# Replacements in an antibody Fv modelled against an Asp/Glu/hydantoin racemase

The starting design was an antibody Fv placed against a largely helical face of an Asp/Glu/hydantoin racemase from Proteiniclasticum. All structures and binding changes described here are a model's predictions rather than observations. Residues are numbered sequentially along each chain.

Target: MIAVIAGTPTDTQMGVDLLKKYGRTSRGYFVSKTPMEQSLLQVVYPEKLENLVRQVMTEAKTQGAEVLYVYCNSLAAAVDLKKLAEELSLPLITPLMVYEKMGARYQALGVIAANNQSTHGIERAIQTENPAVHVIGTGMLKLVNAVEERLKPEEILSRYQVEALLGFYQNAGCEAVILGCTHFSYFYDALCKCSPLPVIDPGYEMMRMLP

Starting design: VH: QVQLQESGPGLVAPSQSLSITCTVSGFSLSIDDVNWVRQPPGKGLEWLGMITHKGFTRYNSALKSRLSISKDNSKSQVFLKMNSLHTDDTARYYCARLERDFPAYWGQGTTVTVSS VL: DIVLTQSPASLSASVGETVTITCRASGNIKNYFAWYQQKQGKSPQLLVYYASNLADGVPSRFSGSGSGTQYSLKINSLQPDDFGSYYCQHNYGLPTFGGGTKLEIK

A model of the two together, with the target as the first chain:
């Protein structure tokens, strides 16, 4: 059984649905009830967040999980998930693994994420083995809000000029752009149709790594 | 059953262009990525490039200026084009579908000889 | 680009023997690593993915191990069908293959 772990019920269900789209069954486990609660845990109560993640992972193992699929960029950045997965002797797949791989593959990358804290964390993950990789990060919380409001993907891209942003990345020398927020899978297909450079969805890349 | 089959010209003159078609069945090009790999006679495997499920490409850096990969999802076909052929480009050419990030399903390959 | 150095380049062994083939990476490849078998005149076949997982239908006498920059393929109790060439590959950065190991009957 694949355990999808995310910060909120919404993010968790998006991960379960992504895997189902590709014929993989999974069970969802969430750490907090809202994005605000998750943000508070990350900034103010990091020890409490680690304990909650350990508890969620332990529950997943008890219910028959054979692999941990962490469908949350901010959670993967805030908690030492490798340590917790080793304690449980469970295979672990995280967005950070995708970022490290992209840093080995590209010399310059654009990153769109929910906020600048996330872009910083993703930049550091990209640069783990390759510090010279150039990263241009853009935090756009309004994209997350638009996805949660269920605006049409094409309307989101036009309203927030995402295609123009990708043009900027290309002109600045970026070879690809990473969707550094799991909410952005919502407009991934639409963005690929108009993007001048490769678009990387960590959720899809993580899915390809499942046993 | 997942299957890939390469079809190429066999013999090509130096400085000309090579075109190979990979016809696939049992999977969708809108879901899965395809790699191209070649093998010169008596030598090892060389990765040439790939095309993603979304149509984005990456190429071997040494060959990038001469390679073009494209596809037609509705025909279940992937195309490899290589320009400015040298005799060193003589090889068996394979297309392969990735599974778990690695080429797992391979075509039988097609031999291309570049000879003057 | 990460270079894979595969050794030995060739190896002679008898049916029933145990052999080990090694592959060294010029940088850490984080277990994004695979082994292939290629029998004469045939296409490569995936044996091992993510350093240690056997591909579907691969006999348990094959095993992969290693991490970081050092990886090995072990073949216990060689069978006649195991002779051929073996290649390592990484997919951490730009994919590359090792130079190959030719396994021949002694």
């Amino acid at each position: 059984m694949i355990a999808v772990i995310a910060g909120t019920p919404t993010d968790t269900q998006m991960g379960v649905d992504l895997l189902k789209k590709y014929g993989r069954t999974s069970r969802g486990y969430f750490v907090s009830k809202t994005p605000m609660e998750q943000s508070l845990l990350q900034v103010v109560y990091p020890e409490k967040l680690e304990n909650l993640v350990r508890q969620v992972m332990t529950e997943a193992k008890t219910q028959g999980a054979e692999v941990l699929y962490v469908y949350c960029n901010s959670l993967a950045a805030a908690v030492d998930l490798k340590k917790l997965a080793e304690e449980l002797s469970l295979p672990l797949i995280t967005p950070l693994m995708v970022y490290e791989k992209m840093g080995a593959r590209y010399q310059a990358l654009g990153v769109i994420a929910a906020n600048n804290q996330s872009t910083h964390g993703i930049e550091r993950a990209i640069q783990t083995e390759n510090p010279a990789v150039h990263v241009i990060g853009t935090g756009m919380l309004k994209l997350v809000n638009a996805v949660e409001e269920r605006l049409k993907p094409e309307e989101i891209l036009s309203r927030y000029q995402v295609e123009a942003l990708l043009g900027f990345y290309q002109n600045a020398g970026c070879e690809a752009v990473i969707l550094g927020c799991t909410h952005f899978s919502y407009f991934y297909d639409a963005l690929c149709k108009c993007s001048p450079l490769p678009v990387i969805d960590p959720g899809y890349e993580m899915m390809r790594m499942l046993p | 059953q997942v299957q890939l089959q390469e079809s190429g010209p066999g013999l090509v003159a130096p400085s000309q262009s090579l075109s190979i078609t990979c016809t696939v069945s049992g999977f969708s090009l809108s879901i899965d990525d395809v790699n191209w790999v070649r093998q010169p006679p008596g030598k090892g495997l060389e990765w040439l490039g790939m095309i993603t499920h979304k149509g984005f490409t990456r190429y071997n850096s040494a060959l990038k200026s001469r390679l073009s990969i494209s596809k037609d999802n509705s025909k279940s076909q992937v195309f490899l084009k290589m320009n400015s052929l040298h005799t060193d480009d003589t090889a068996r050419y394979y297309c392969a579908r990735l599974e778990r990030d690695f080429p797992a399903y391979w075509g039988q390959g097609t031999t291309v000889t570049v000879s003057s | 680009d990460i270079v894979l150095t595969q050794s030995p380049a060739s190896l002679s062994a008898s049916v029933g023997e145990t052999v080990t083939i090694t592959c060294r990476a010029s940088g850490n490849i984080k277990n994004y690593f695979a082994w292939y078998q290629q029998k004469q005149g045939k296409s490569p076949q995936l044996l091992v993915y993510y350093a240690s997982n056997l591909a579907d239908g691969v006999p348990s006498r094959f095993s992969g191990s290693g991490s970081g920059t050092q990886y090995s393929l072990k073949i216990n109790s060689l069978q006649p069908d195991d002779f051929g060439s073996y290649y390592c590959q990484h997919n951490y950065g730009l994919p590359t293959f090792g130079g190959g190991t030719k396994l021949e009957i002694k």

The heavy chain's CDR-H2 loop lay across the target surface around Tyr188, Cys192 and Pro198, with CDR-H1 beside target Tyr22 and Tyr204. CDR-H3 and the light chain approached the charged helix bearing target Glu100, Lys101 and Arg105. This design served as the first lead.

## Heavy p.Ile31Val / light p.Lys30Asn

Heavy Ile31 rested against target Tyr22, and light Lys30 formed salt bridges with target Glu100 and Glu129. This mutant was predicted to bind far more weakly than the current lead. Val31 kept a backbone hydrogen bond to target Tyr204 but lost Tyr22, while neutral Asn30 only grazed the glutamates. Lost packing, lost charge pairing or both may have been responsible.

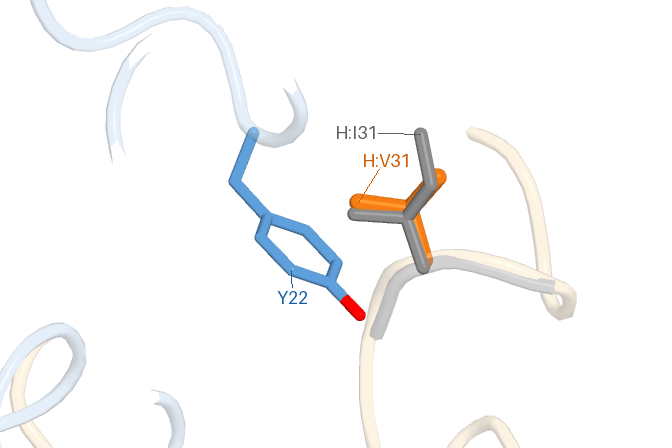
Heavy p.Ile31Val near target Tyr22, with the old side chain gray, the new one orange and target residues blue. Each close-up shows one of several predicted models, with close polar atoms joined by dashes; the text goes by what most predictions agree on, which may be fewer bonds.

## Heavy p.His53Met/p.Phe56Val / light p.Tyr92Trp

Heavy His53 hydrogen-bonded to target Tyr188, heavy Phe56 covered target Cys192, Leu197 and Pro198, and light Tyr92 lay against target Glu100, Lys101 and Ala104. Predicted affinity was severely compromised. The mutant could not be placed reliably, so no contact change could be traced.

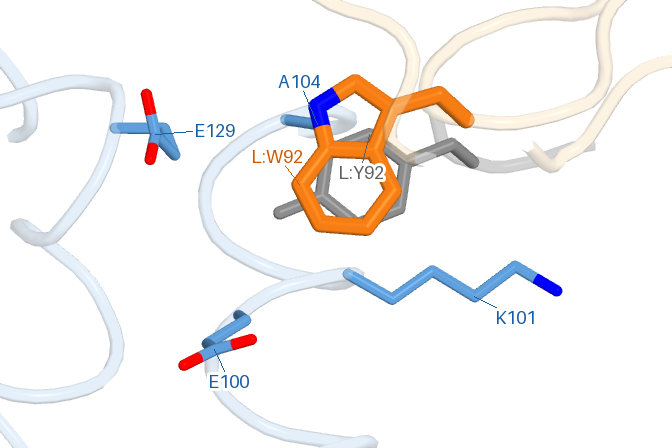
Light p.Tyr92Trp with target Glu100, Lys101, Ala104 and Glu129.

## Heavy p.Lys54Pro

Heavy Lys54 ran along target Tyr188 and Cys192 and formed a salt bridge with Asp189. The modelled complex suggested that this replacement loosened binding. Proline retained only the Cys192 contact, probably because it had neither the reach to cover Tyr188 nor a charge to pair with Asp189.

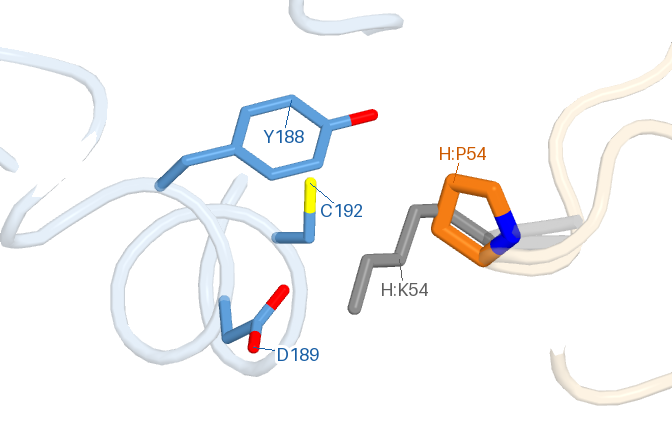
Heavy p.Lys54Pro with target Tyr188, Asp189 and Cys192.

## Heavy p.Asp32Tyr

Heavy Asp32 made only glancing contact with target Tyr204. With this replacement, binding was expected to strengthen, and the mutant became the current lead. Tyr32 settled against target Arg208. An aromatic ring can lie along an arginine side chain, which plausibly made use of an underused position.

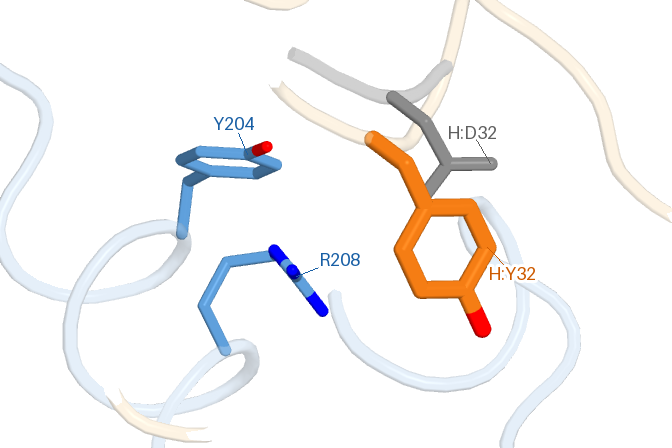
Heavy p.Asp32Tyr with target Tyr204 and Arg208.

## Heavy p.Thr52Asp/p.Arg100Asn / light p.Tyr92Phe

Heavy Thr52 had no lasting target contact, heavy Arg100 brushed the target from Arg208 to Pro211, and light Tyr92 rested on target Ala104. The modelled complex seemed more tightly bound, and all three replacements were carried forward. Phe92 reached target Asn130 as well as Ala104, whereas Asp52 and Asn100 made no persistent contact. The added packing, or removal of a positive charge near Arg208, may have helped, although CDR-H2 gave up some packing on Tyr188 and Asp189.

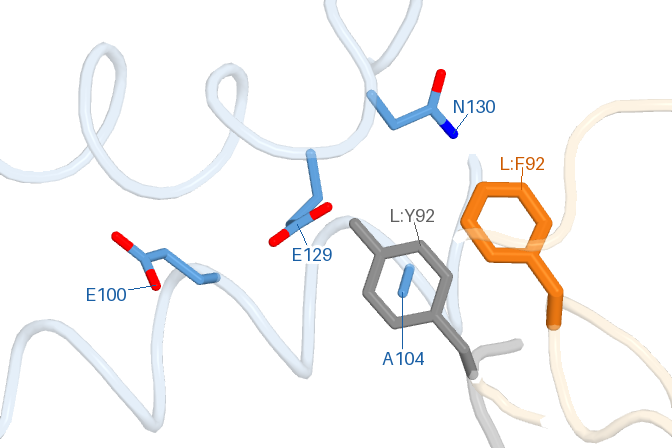
Light p.Tyr92Phe with target Glu100, Ala104, Glu129 and Asn130.

## Heavy p.His53Leu/p.Asn100Leu / light p.Phe92Tyr

Heavy His53 now hydrogen-bonded to target Tyr188 and Tyr204, heavy Asn100 stood clear, and light Phe92 touched target Ala104 and Asn130. Computed binding was much weaker than in the current lead, and no dependable binding orientation emerged. Leucine cannot make histidine's hydrogen bonds, but its share in the loss was unresolved.

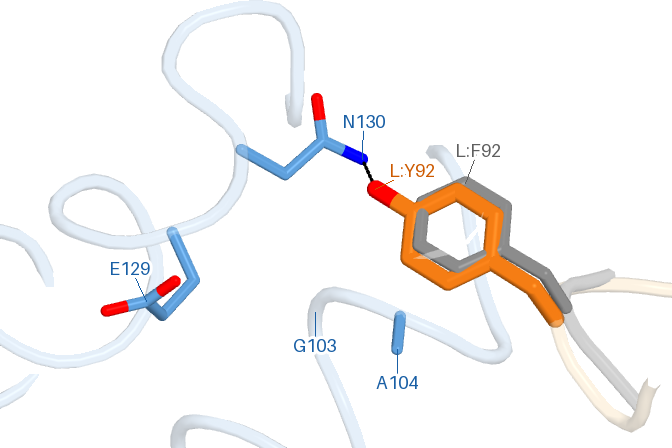
Light p.Phe92Tyr with target Gly103, Ala104, Glu129 and Asn130.

## Heavy p.His53Met/p.Arg58Trp / light p.Lys30Tyr

Heavy His53 engaged target Tyr188 and Tyr204, heavy Arg58 lay against target Arg105 despite their like charges, and light Lys30 touched target Glu129. The mutant was predicted to bind far more weakly than the current lead. Its placement was again uncertain, leaving the cause open.

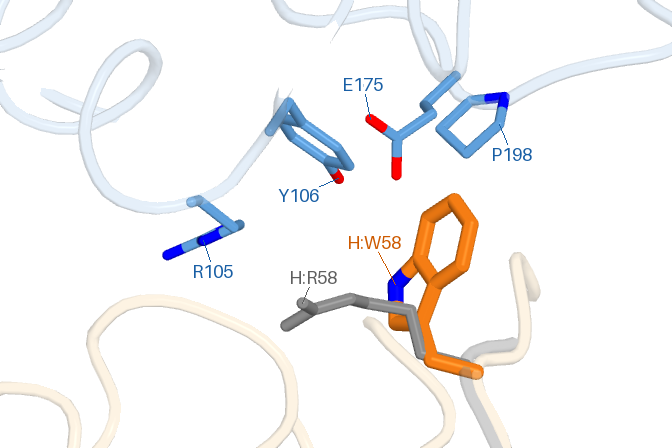
Heavy p.Arg58Trp, laid onto the earlier design's pose, with target Arg105, Tyr106, Glu175 and Pro198.

## Heavy p.His53Leu/p.Lys54Gly

Together, heavy His53 and Lys54 held target Tyr188, Asp189, Cys192 and Tyr204. Predicted affinity declined. Leu53 lay against both tyrosines without hydrogen bonding, Gly54 lost the salt bridge and most of its packing, and heavy Ile31 lost its backbone bond to Tyr204. Leucine at this position therefore permitted a defined complex, but nonpolar contact apparently could not make up for the combined losses.

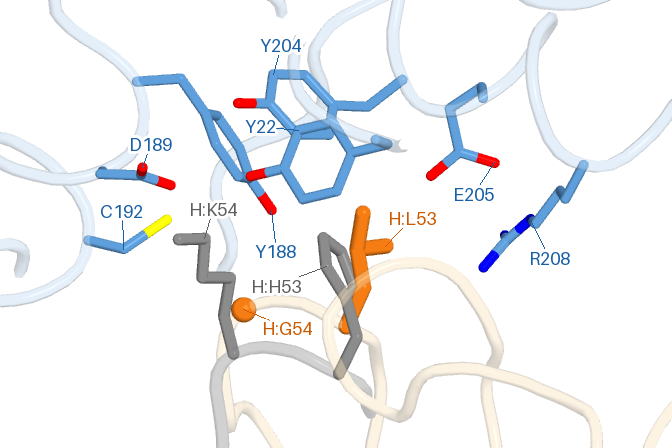
Heavy p.His53Leu/p.Lys54Gly with target residues including Tyr188, Asp189, Cys192 and Tyr204.

## Heavy p.Leu98Asp/p.Phe102Trp

Heavy Leu98 only skimmed target Arg208, and heavy Phe102 had no consistent target contact. The modelled complex suggested tighter binding, and both replacements entered the current lead. Asp98 remained marginal and Trp102 stayed off the target, although light Tyr32 gained contact with target Glu129. Direct contacts did not explain the gain; a change in how CDR-H3 was supported is one possibility.

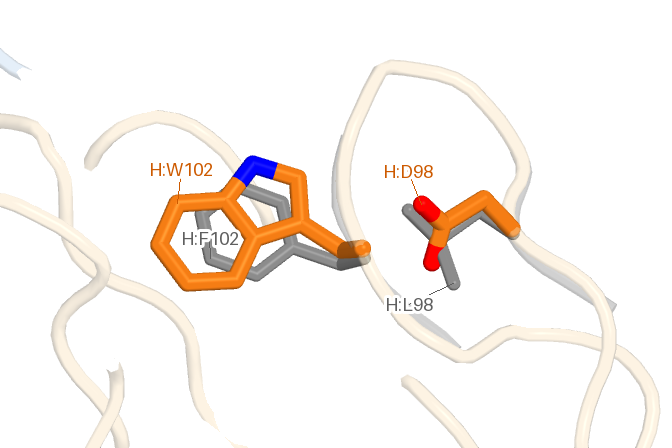
Heavy p.Leu98Asp/p.Phe102Trp, with no target residue close enough to be drawn.

## Light p.Tyr50Thr/p.Phe92Asn

Light Tyr50 lightly touched target Lys101, and light Phe92 lay on target Ala104 and Asn130. With these replacements, binding was expected to weaken sharply. Thr50 stood clear, Asn92 kept only Ala104, and light Tyr32 left Glu129. Losing aromatic surface probably outweighed new polar contacts, including a salt bridge from heavy Asp33 to target Arg208.

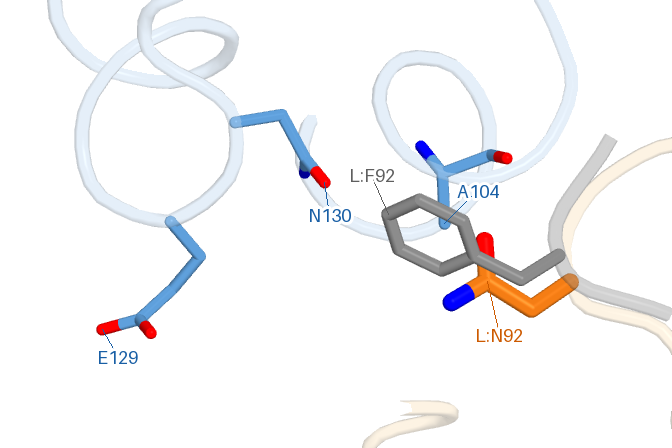
Light p.Phe92Asn with target Ala104, Glu129 and Asn130.

## Heavy p.Phe56Ile

Heavy Phe56 spanned target Cys192, Ser195, Leu197 and Pro198. With isoleucine, the modelled complex seemed far more loosely bound. Ile56 reached only Pro198 and the antibody shifted, losing the heavy Tyr32 contact with target Arg208 and the heavy His53 bond to target Tyr188. New salt bridges to Arg208 did not compensate. Hydrophobicity alone was apparently insufficient on a patch that suited a broad, flat ring.

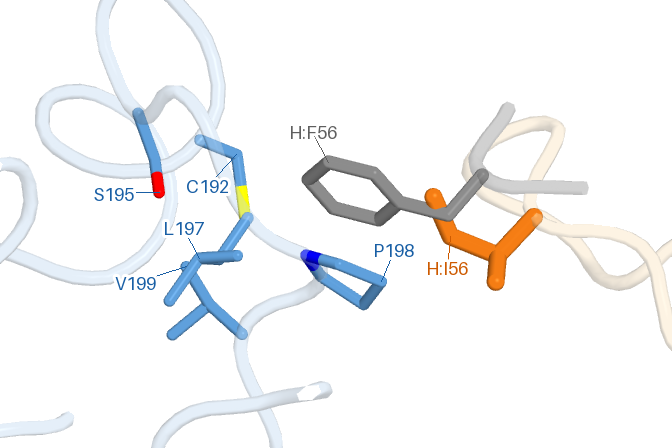
Heavy p.Phe56Ile with target Cys192, Ser195, Leu197, Pro198 and Val199.

## Heavy p.Tyr32Phe/p.Phe56Leu

Heavy Tyr32 rested on target Arg208, and heavy Phe56 covered the patch around target Leu197. Computed binding was much weaker than in the current lead. Phe32 lost its hold, Leu56 touched only Pro198, and the hydrogen bonds of heavy Ile31 and His53 moved from the target tyrosines to Arg208. The resemblance to the isoleucine mutant implicated position 56, although the missing Tyr32 hydroxyl may have contributed.

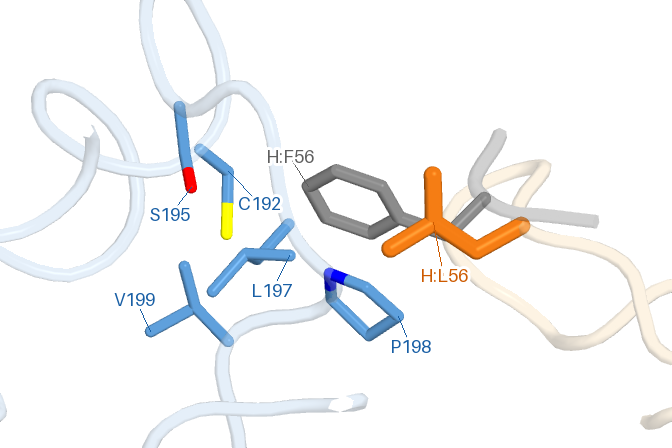
Heavy p.Phe56Leu with target Cys192, Ser195, Leu197, Pro198 and Val199.

## Light p.Tyr32Phe/p.Phe92Val

Light Tyr32 touched target Lys101, Ala104 and Glu129, beside light Phe92 on target Ala104 and Asn130. The mutant was predicted to bind more weakly than the current lead. Phe32 lost Glu129 and Val92 lost Asn130, suggesting that the trimmed side chains no longer reached this edge of the site.

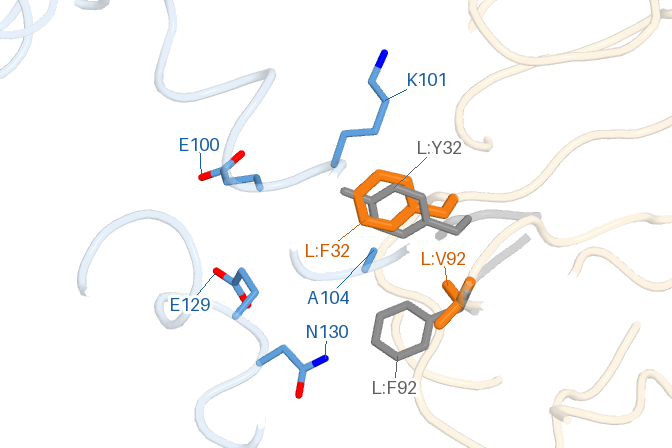
Light p.Tyr32Phe/p.Phe92Val with target Lys101, Ala104, Glu129 and Asn130.

## Heavy p.Asp98Phe/p.Asp101Asn / light p.Phe92Val

Heavy Asp98 grazed target Arg208, heavy Asp101 formed salt bridges with target Lys101 and Arg105, and light Phe92 touched target Ala104 and Asn130. Predicted affinity fell steeply. Phe98 lay against Arg208 and Asn101 hydrogen-bonded to it, while Val92 scarcely reached Ala104 and light Tyr32 lost Ala104 and Glu129. Contact with Arg208 was apparently a poor exchange for the lost salt bridges and light-chain packing.

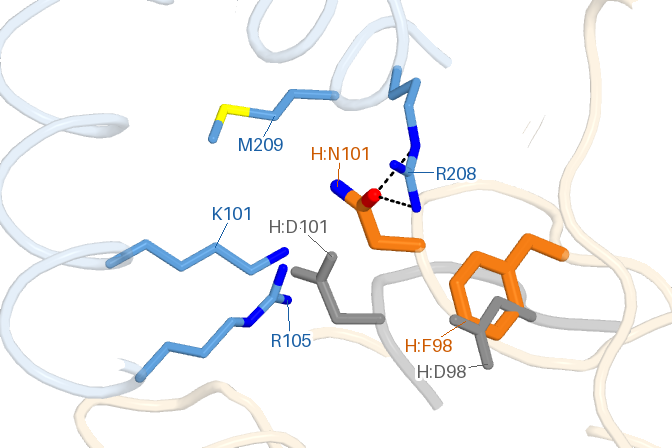
Heavy p.Asp98Phe/p.Asp101Asn with target Lys101, Arg105, Arg208 and Met209.

## Heavy p.Arg58Ser/p.Asp101Leu

Heavy Arg58 lay along target Arg105 and hydrogen-bonded to its backbone, while heavy Asp101 paired with target Lys101 and Arg105. The modelled complex suggested looser binding. Ser58 still hydrogen-bonded to Arg105, but Leu101 turned to target Arg208 and Met209, and light-chain packing diminished. Relieving the like-charge pairing seemingly did not offset these losses.

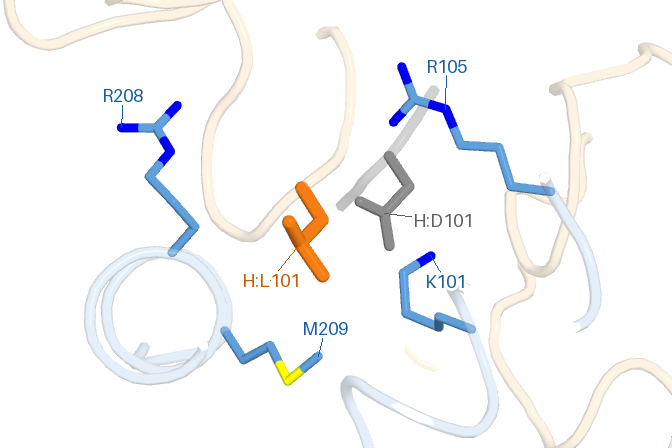
Heavy p.Asp101Leu with target Lys101, Arg105, Arg208 and Met209.

## What the target wants from a binder

The best design combined heavy p.Asp32Tyr/p.Thr52Asp/p.Leu98Asp/p.Arg100Asn/p.Phe102Trp with light p.Tyr92Phe. It was predicted to bind far better than the starting design, through a confidently modelled interface.

Final design: VH: QVQLQESGPGLVAPSQSLSITCTVSGFSLSIYDVNWVRQPPGKGLEWLGMIDHKGFTRYNSALKSRLSISKDNSKSQVFLKMNSLHTDDTARYYCARDENDWPAYWGQGTTVTVSS VL: DIVLTQSPASLSASVGETVTITCRASGNIKNYFAWYQQKQGKSPQLLVYYASNLADGVPSRFSGSGSGTQYSLKINSLQPDDFGSYYCQHNFGLPTFGGGTKLEIK

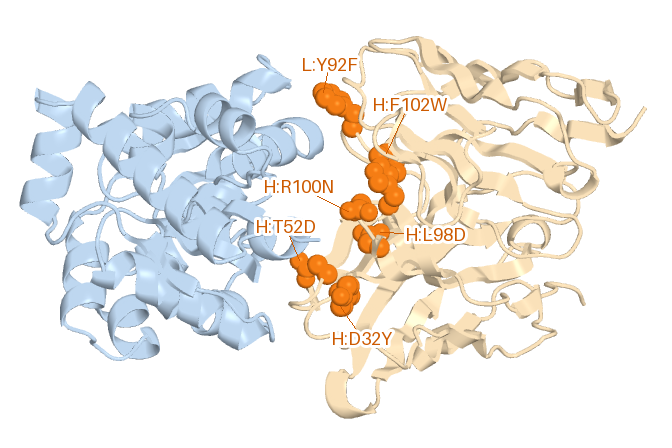
The final complex, with the target pale blue, the binder pale orange and side chains differing from the start as orange spheres.

The clearest preferences came from single replacements. The predictions favored a flat aromatic ring at heavy 56 over target Cys192, Leu197 and Pro198, a long cationic side chain at heavy 54 reaching target Asp189, and tyrosine at heavy 32 against target Arg208.

Combined replacements gave less direct support for a hydrogen-bonding histidine at heavy 53 by target Tyr188 and Tyr204, and an acid at heavy 101 facing target Lys101 and Arg105. They also favored light Tyr32 and Phe92 across target Ala104, Glu129 and Asn130.

The predictions disfavored aliphatic residues at heavy 56, smaller side chains at heavy 54 or light 92, and neutral residues at heavy 101. Extra bonds to target Arg208 did not rescue mutants that had given up these contacts.